Minibinder changes at the Panacea domain of a SocA-like antitoxin

The target is an antitoxin SocA-like Panacea domain-containing protein, and the sequence used here may be only one domain of it. Panacea domains occur in the antitoxins of many bacterial toxin-antitoxin systems.

Target sequence: MSLPSLVAYLVKKKGTVHGKKAFQKYMYFLDAKGVPTTLNFRIHHYGPYSSELDYQSDNLELLGAINMQEKGIGFSITSGNRADEIIKKNQEYINLYAYIIDEVINNLPEDPKTLELWSTTHFIANSLKQFSDDYSKDKVVDEVIKIKHDKFTKAEIEKAFETLKKMKYIN

The site combines helical and loop residues. F123, I124, S127, L128, Q130 and F131 lie on helical segments, with E143 and I147 from another part of the chain beside them. S132 and D133 follow F131 in a loop. Another loop supplies N40, R42 and I43, close to the helical residues S51, E52 and Y55. The surface is therefore mixed: greasy and aromatic around F123, L128 and F131, positively charged at R42, and acidic at E52, D133 and E143.

The binder is a 71-residue minibinder that meets this site mainly with two of its helices, helix 3 and helix 4.

Starting design: MTAEEVEQALNDLEKEAPDELLNDWNFKLRAEHLKKLIKKDMEKPNPKTLAKAQRVLSIMQAYYAQFKKEQ

Predicted starting complex, target first:
Amino acid sequence: MSLPSLVAYLVKKKGTVHGKKAFQKYMYFLDAKGVPTTLNFRIHHYGPYSSELDYQSDNLELLGAINMQEKGIGFSITSGNRADEIIKKNQEYINLYAYIIDEVINNLPEDPKTLELWSTTHFIANSLKQFSDDYSKDKVVDEVIKIKHDKFTKAEIEKAFETLKKMKYIN
Amino acid sequence: MTAEEVEQALNDLEKEAPDELLNDWNFKLRAEHLKKLIKKDMEKPNPKTLAKAQRVLSIMQAYYAQFKKEQ
């Protein structure tokens, strides 16, 4: 029940989540801040991605946690008709993490390209810390460039790294 | 599992994995890290190093399983 209530709360606080990519990134950063999501993320073309979240989206809609409306080639995600009921049913979990959830929601960029940059940079930094002897800023920047090629400049990635460190996503 | 058994499991995983997974950034990073942990434990046995190697192997096996589901 934690994932449906978390998603319902997130979408309610945002009002509208513009697309599945943004939805993935918001959930990524909640997970990164220690909110128990039960999701597993791997690096994908548009940044960190959880296939579990994508597969569960139909169930989240069936439960009434969210409403997904096709808008062009993307989606608009809003509160479902049972969102408040779902949140209330797991209120203790929501109360425990609400301050983290609200902080993440209020401080994340809304621009999709910036969300991709931040999430990719954080994922690489975190992965190097777990699985490499070198997890310096310079190494993180180099690896992001290798994955994203010309999409982001070195300066943009360095600034993203510094911002993530200031916000305590990177220690 | 012994360091030798972990090494054999990694070799098996690399032989079975399709090229898309072998070229995947996460897979390569974790494989290289695991190889270093295996070598370190074989040169100087350390229960903590071996436990970490076993955990990285488990993470890689789960990653492969997830990759296959997405195909």
């Amino acid at each position: 029940m934690s994932l449906p209530s978390l998603v319902a709360y997130l979408v309610k606080k945002k009002g509208t989540v513009h697309g599945k990519k943004a939805f993935q990134k918001y959930m990524y950063f909640l997970d990164a801040k220690g909110v128990p999501t039960t999701l597993n993320f791997r690096i994908h073309h548009y940044g960190p991605y959880s296939s579990e979240l994508d597969y569960q989206s139909d169930n989240l809609e069936l439960l009434g946690a969210i409403n997904m409306q096709e808008k062009g080639i993307g989606f608009s995600i809003t509160s479902g008709n049972r969102a408040d009921e779902i949140i209330k049913k797991n209120q203790e979990y929501i109360n425990l993490y609400a301050y983290i959830i609200d902080e993440v929601i209020n401080n994340l960029p809304e621009d999709p390209k910036t969300l991709e940059l931040w999430s990719t940079t954080h994922f690489i930094a975190n992965s190097l810390k777990q699985f490499s002897d070198d997890y310096s800023k310079d190494k993180v920047v180099d690896e992001v460039i290798k994955i994203k090629h010309d999409k982001f400049t070195k300066a943009e990635i360095e600034k993203a790294f510094e911002t993530l460190k200031k916000m305590k996503y990177i220690n | 599992m012994t360091a030798e058994e972990v090494e054999q499991a990694l070799n098996d995983l690399e032989k079975e994995a399709p090229d898309e997974l072998l070229n995947d950034w996460n897979f390569k990073l974790r494989a290289e890290h695991l190889k270093k942990l295996i070598k370190k434990d074989m040169e100087k046995p350390n229960p903590k190093t071996l436990a970490k190697a076993q955990r990285v192997l488990s993470i890689m096996q789960a990653y492969y399983a997830q990759f296959k589901k997405e195909q």

In the starting model, W25, N26, L29, R30 and H33 on helix 3 face the target's helical surface. V56 and I59 on helix 4 reach F131, while Y63 and E70 lie near R42. E70 forms a salt bridge with R42 and a hydrogen bond to S51, and D24, in the loop before helix 3, also pairs with R42. None of these proteins has been made or tested: the structures are models, and every effect on binding is a prediction.

The first variant is W25N, on helix 3. In the starting design, W25 lies against the target's I124, S127, L128, E143 and I147, and also hydrogen-bonds to E143. Predicted affinity decreases sharply, so W25 stays. The model no longer settles on a reliable way of docking, which leaves no new contacts to read. A likely reason is that asparagine is too small and too polar to replace a large aromatic side chain on this largely greasy patch.

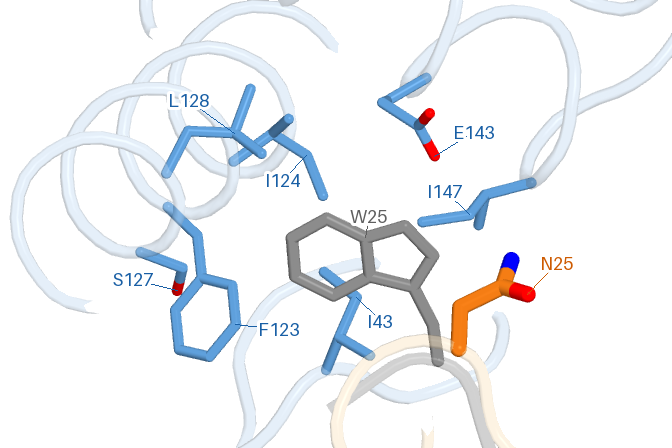
W25N laid onto the earlier design's pose, with the old side chain in gray, the new one in orange and target residues including I124, L128, E143 and I147 in blue. Each close-up shows one of several predicted models, with close polar atoms joined by dashes; only those that persist from model to model count as bonds in the text.

The next variant is Y63F, on helix 4, where Y63 rests against the target's R42. The change removes only the hydroxyl and keeps the ring. It is predicted to be harmless, with affinity about level, and the current lead keeps Y63. F63 still rests against R42, which suggests that the ring supplies most of what this position offers and the hydroxyl little.

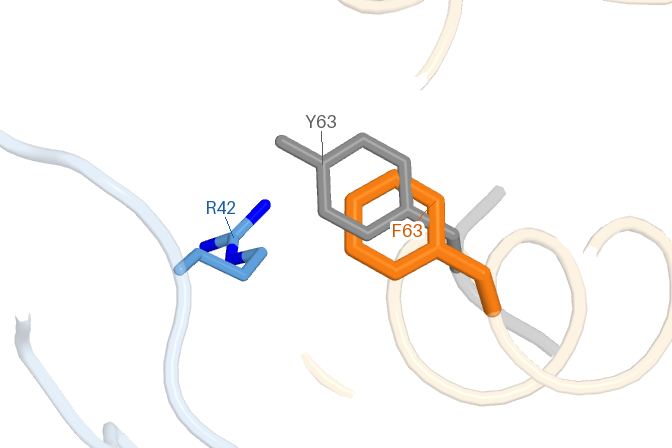
Y63F beside the target's R42.

H33I comes next, on helix 3, where H33 sits against the target's F131. The change is expected to reduce affinity greatly, and H33 is retained. Again the model finds no dependable placement for the binder, so the contacts cannot explain the loss. One possible reason is that isoleucine, though hydrophobic, lacks the aromatic ring that histidine sets against F131.

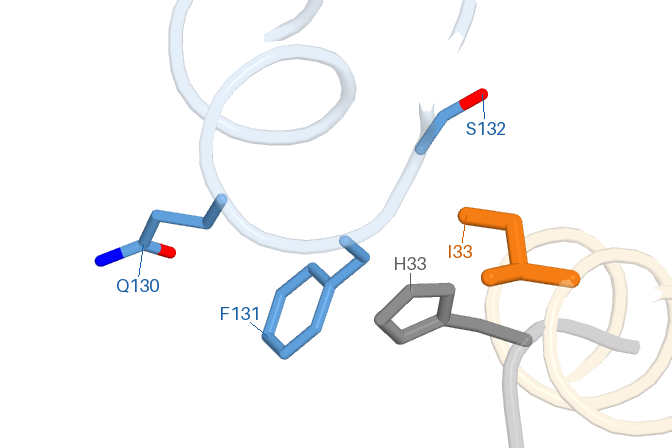
H33I near the target's Q130, F131 and S132.

W25E returns to the tryptophan that covers I124, S127, L128, E143 and I147 and hydrogen-bonds to E143. Glutamate brings a negative charge in place of the indole. This variant is expected to be a far weaker binder, and W25 remains. No trustworthy docked model emerges here either. The new charge probably suits neither the greasy residues nor the target's own acidic E143.

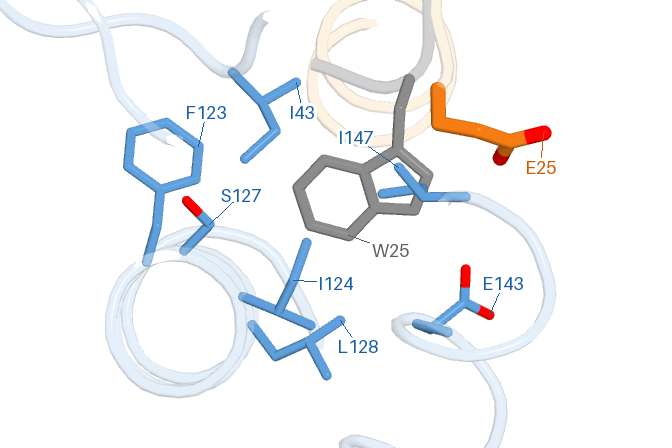
W25E laid onto the earlier design's pose, with target residues including I124, L128, E143 and I147.

L29F changes a helix 3 leucine that touches the target's S127, L128 and F131. Phenylalanine is also hydrophobic, but bulkier. The change is predicted to be harmful, and L29 stays in the current lead. F29 keeps all three contacts and adds E143, yet the binder shifts in the model. D24 loses its salt bridge with R42, W25 loses its hydrogen bond to E143, and K36 comes near the target's K139, a like charge. The larger side chain probably does not fit without disturbing its neighbours.

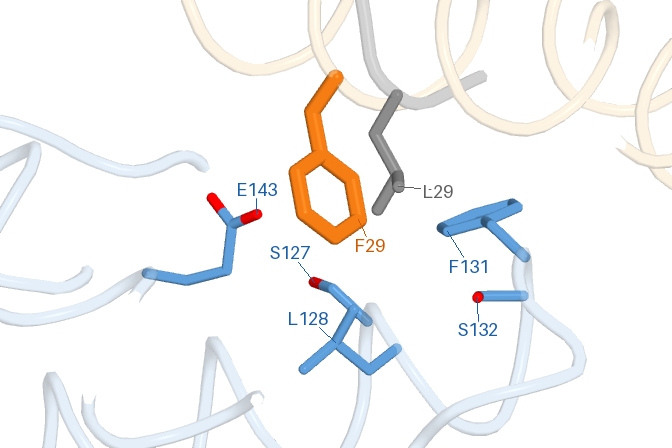
L29F with the target's S127, L128, F131, S132 and E143.

F67D is a change on helix 4, at a residue that makes only marginal contact with the target's R42. It puts a negative charge near a positive one. Even so, predicted affinity decreases, and F67 is kept. D67 does form a salt bridge with R42, and Q66 gains a hydrogen bond to E52, so the target contacts do not account for the loss. The cause may lie within the binder, where a charge replaces a large hydrophobic side chain.

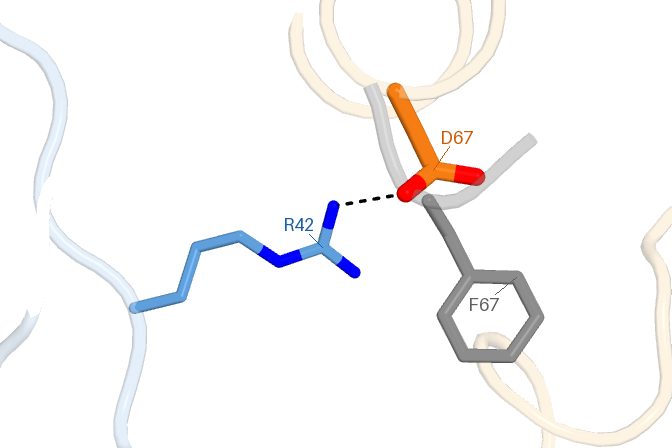
F67D beside the target's R42.

F67V tries a smaller hydrophobic side chain at the same marginal position. Predicted affinity is essentially unchanged, and the current lead still carries F67. V67 rests against R42 a little more definitely than phenylalanine did, without a visible benefit. Taken with F67D, this hints that position 67 tolerates a change of size better than a change to a charge.

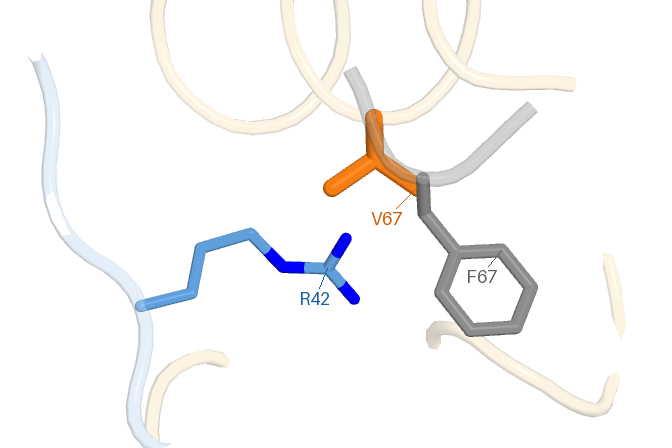
F67V beside the target's R42.

R30M+E32K makes two changes on helix 3. R30 lies against the target's F131, while E32 has no lasting contact with the target. Together they are expected to enhance affinity, and both are carried into the current lead. M30 still covers F131, K32 remains free of the target, and N26 gains a hydrogen bond to S127. Methionine is uncharged and may suit the aromatic F131 better than arginine does, but the two changes were never separated, so neither can be given the credit.

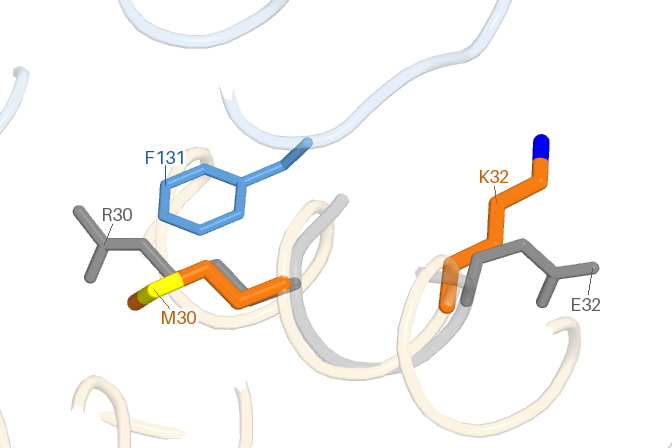
R30M+E32K near the target's F131.

L29M, made in this new lead, replaces the leucine that touches S127, L128 and F131 with a longer, more flexible hydrophobic side chain. The variant is expected to be a much weaker binder, and L29 stays. M29 keeps its contact with L128 but loses those with S127 and F131. Leucine's more compact shape appears to suit this spot better, in keeping with the poor result for phenylalanine.

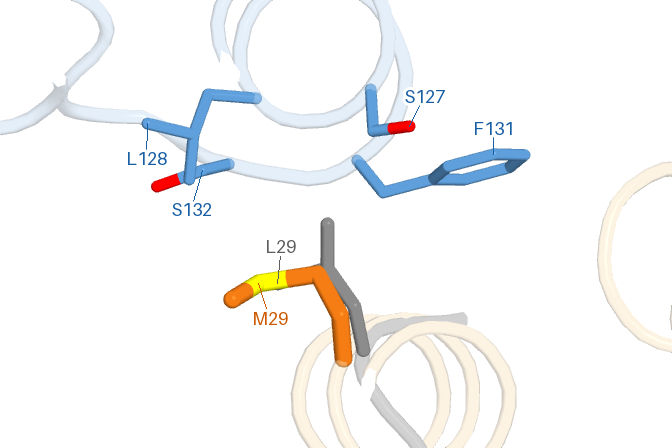
L29M with the target's S127, L128, F131 and S132.

M30L+Y63S joins a change on helix 3 to one on helix 4. M30 covers F131, and Y63 rests against R42. As a pair, the changes are predicted to be strongly harmful, and the current lead keeps both M30 and Y63. L30 still touches F131, but S63 hardly reaches R42. Loss of the aromatic ring at position 63 is a plausible contributor, since Y63F kept the ring at no predicted cost. The pair does not show how much of the loss belongs to M30L.

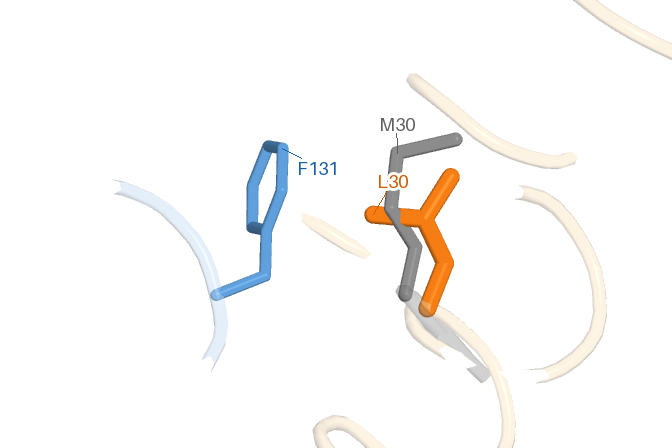
M30L+Y63S near the target's F131.

H33Y revisits helix 3. In the current lead, H33 lies against F131 and its side chain hydrogen-bonds to that residue's backbone. Tyrosine keeps a ring and is larger. Predicted affinity increases, and Y33 joins the current lead. The hydrogen bond is no longer seen, but Y33 touches S132 as well as F131. The likely gain is a larger aromatic surface against F131.

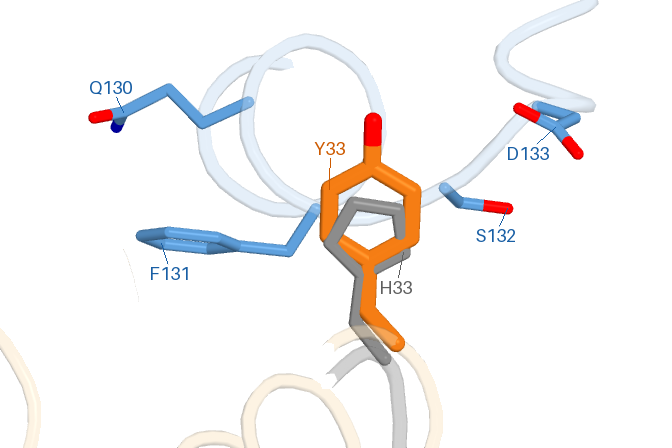
H33Y with the target's Q130, F131, S132 and D133.

Y33L+I59A trims both helices where they meet F131. Y33 touches F131 and S132, and I59, on helix 4, touches F131. The double variant is expected to bind far more weakly, so Y33 and I59 stay. Both new side chains still reach F131, but the contact with S132 is gone. K69 gains a salt bridge with E52, which evidently does not compensate in the prediction. Less hydrophobic and aromatic surface around F131 is a reasonable explanation, though the share of each change is unknown.

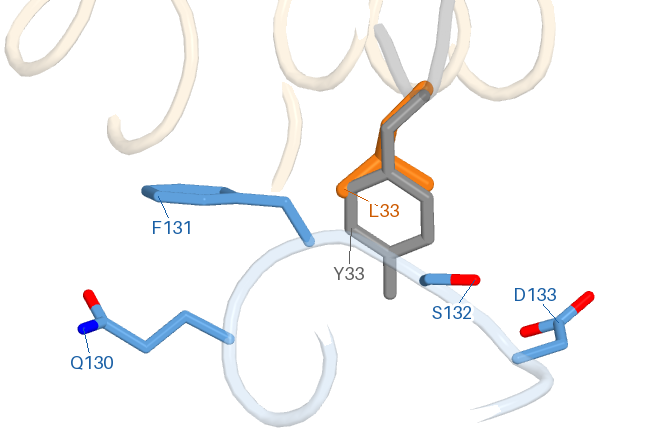
Y33L+I59A with the target's Q130, F131, S132 and D133.

Y33R tests a long, positively charged side chain where Y33 touches F131 and S132, with the acidic D133 nearby. The change is expected to reduce affinity, and Y33 remains in the current lead. R33 does pair with D133 in a salt bridge and still touches F131, but it loses S132. The new charge pair seems not to make up for the lost aromatic ring.

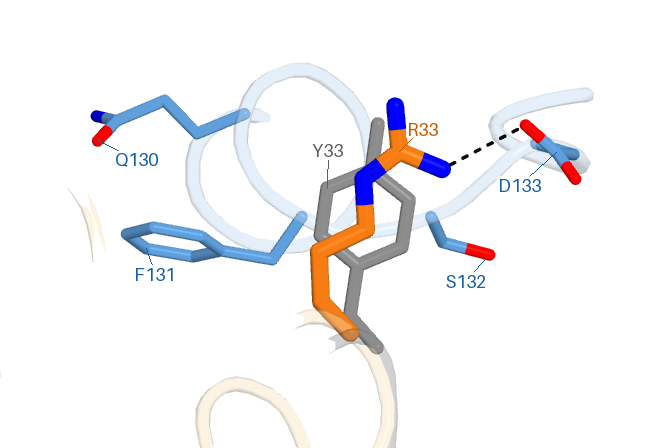
Y33R with the target's Q130, F131, S132 and D133.

I59V is a small trim on helix 4, where I59 lies against F131. Valine is hydrophobic and only slightly smaller. The variant is predicted to bind about as well as the current lead, which keeps I59. V59 retains the contact with F131, so a modest loss of bulk appears tolerable here.

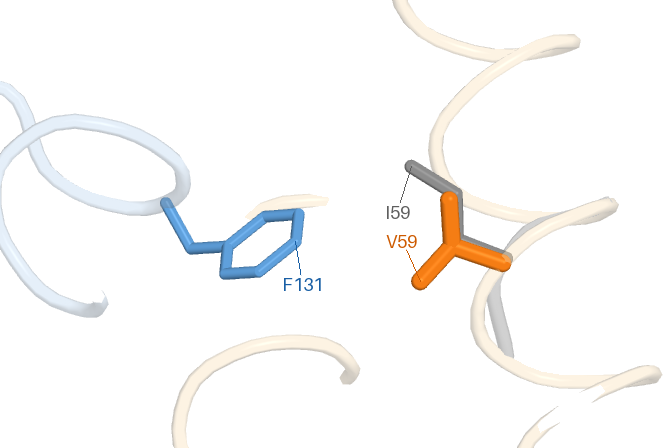
I59V beside the target's F131.

W25I asks whether a smaller hydrophobic side chain can serve at position 25. In the current lead, W25 covers F123, I124, S127, L128, E143 and I147 and hydrogen-bonds to E143. Predicted affinity falls steeply, and W25 stays. I25 touches only I43 and I124. Elsewhere, Y33 loses S132, V56 loses F131 and Q66 loses N40. Hydrophobic character alone is apparently not enough, probably because isoleucine is too small to cover what the tryptophan covers.

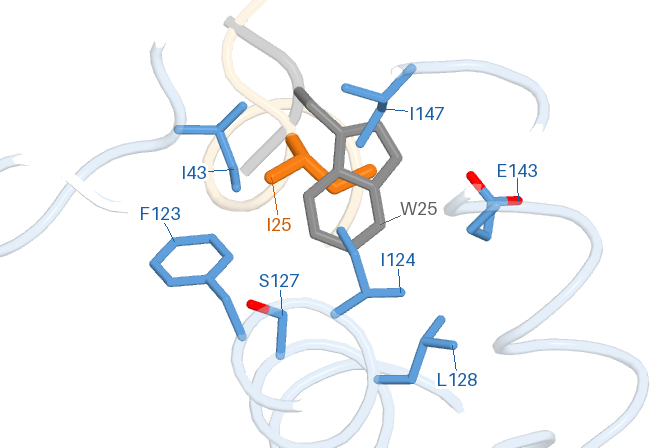
W25I with target residues including I43, F123, I124, L128, E143 and I147.

N26D+L29N changes two neighbours on helix 3. N26 touches F123 and hydrogen-bonds to S127, while L29 touches S127, L128 and F131. Together the changes are predicted to be very harmful, and neither is kept. D26 preserves both of the contacts made by N26. N29 loses the leucine's packing and instead makes a side-chain hydrogen bond to the backbone of F131. The loss of a hydrophobic side chain at position 29 is the likelier cause, although the pair cannot prove it.

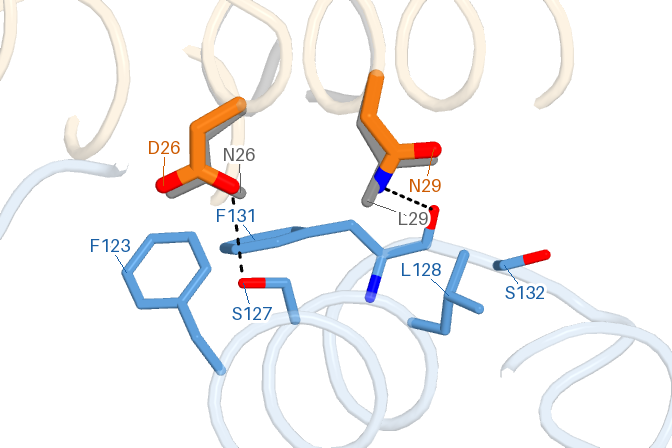
N26D+L29N with the target's F123, S127, L128, F131 and S132.

Q66T shortens a polar side chain on helix 4. Q66 touches the target's N40 and hydrogen-bonds to it. The change is predicted to be neutral, and Q66 remains in the current lead. T66 still touches N40 but no longer makes the hydrogen bond, which suggests that this bond contributes little to the prediction.

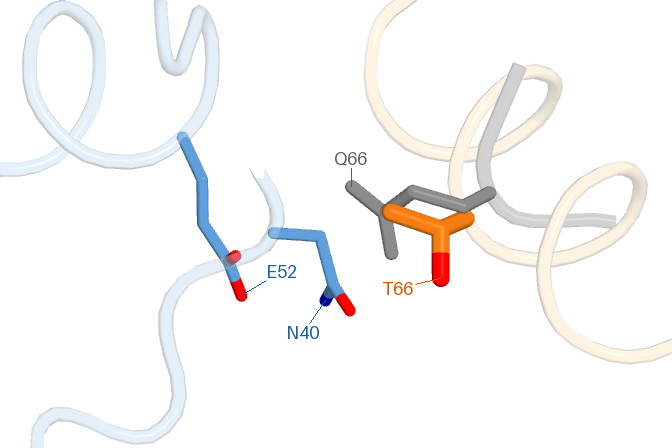
Q66T near the target's N40 and E52.

N26L replaces the polar residue that touches F123 and hydrogen-bonds to S127 with a hydrophobic one. This variant is expected to be a stronger binder, and L26 enters the current lead. The hydrogen bond to S127 is lost, while L26 touches both F123 and F131. A hydrophobic side chain between two aromatic residues probably repays the lost polar contact.

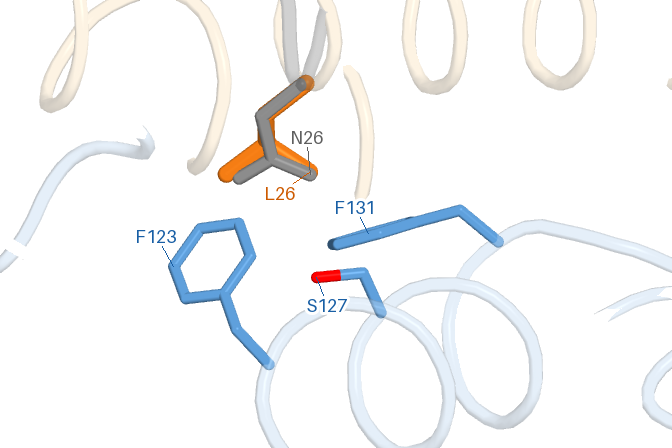
N26L with the target's F123, S127 and F131.

That last lead is the best design overall. It differs from the start by N26L, R30M, E32K and H33Y, and its predicted improvement over the starting design is large.

Final design: MTAEEVEQALNDLEKEAPDELLNDWLFKLMAKYLKKLIKKDMEKPNPKTLAKAQRVLSIMQAYYAQFKKEQ

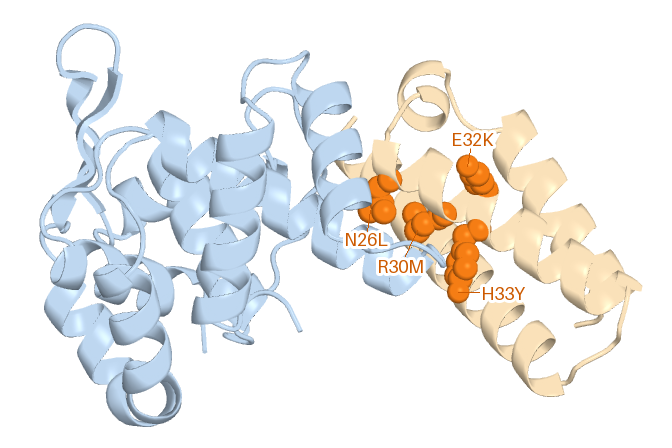
The whole final complex, with the target in pale blue, the binder in pale orange and the side chains that differ from the start as orange spheres.

In this final model, W25 keeps its broad contact and its hydrogen bond to E143. L26, L29, M30, Y33, V56 and I59 all gather on F131, and K36 pairs with D133. At the other edge, Y63 rests against R42, Q66 hydrogen-bonds to N40 and E52, and E70 bridges to R42 and bonds to S51.

The predictions favor a binder that covers the F123 to F131 surface with well-fitted hydrophobic and aromatic side chains. Position 25 wants a tryptophan: a small polar, a charged and a smaller hydrophobic replacement all do badly. Position 29 wants leucine, since phenylalanine and methionine each cost affinity, and asparagine fails within a pair. Position 33 favors an aromatic residue, with tyrosine ahead of histidine, while isoleucine and arginine fall short. Position 26 gains from leucine. Methionine at position 30 looks suitable, but its support comes only from paired changes.

On helix 4, position 59 accepts isoleucine or valine, and position 63 accepts tyrosine or phenylalanine near R42. Position 66 tolerates a shorter polar residue, and position 67 tolerates valine but not aspartate. E70 matches R42 in charge, but it was never varied, so its importance is untested even in the models. What to avoid is giving up hydrophobic or aromatic cover for a new charge pair: the added salt bridges in F67D and Y33R did not rescue either variant.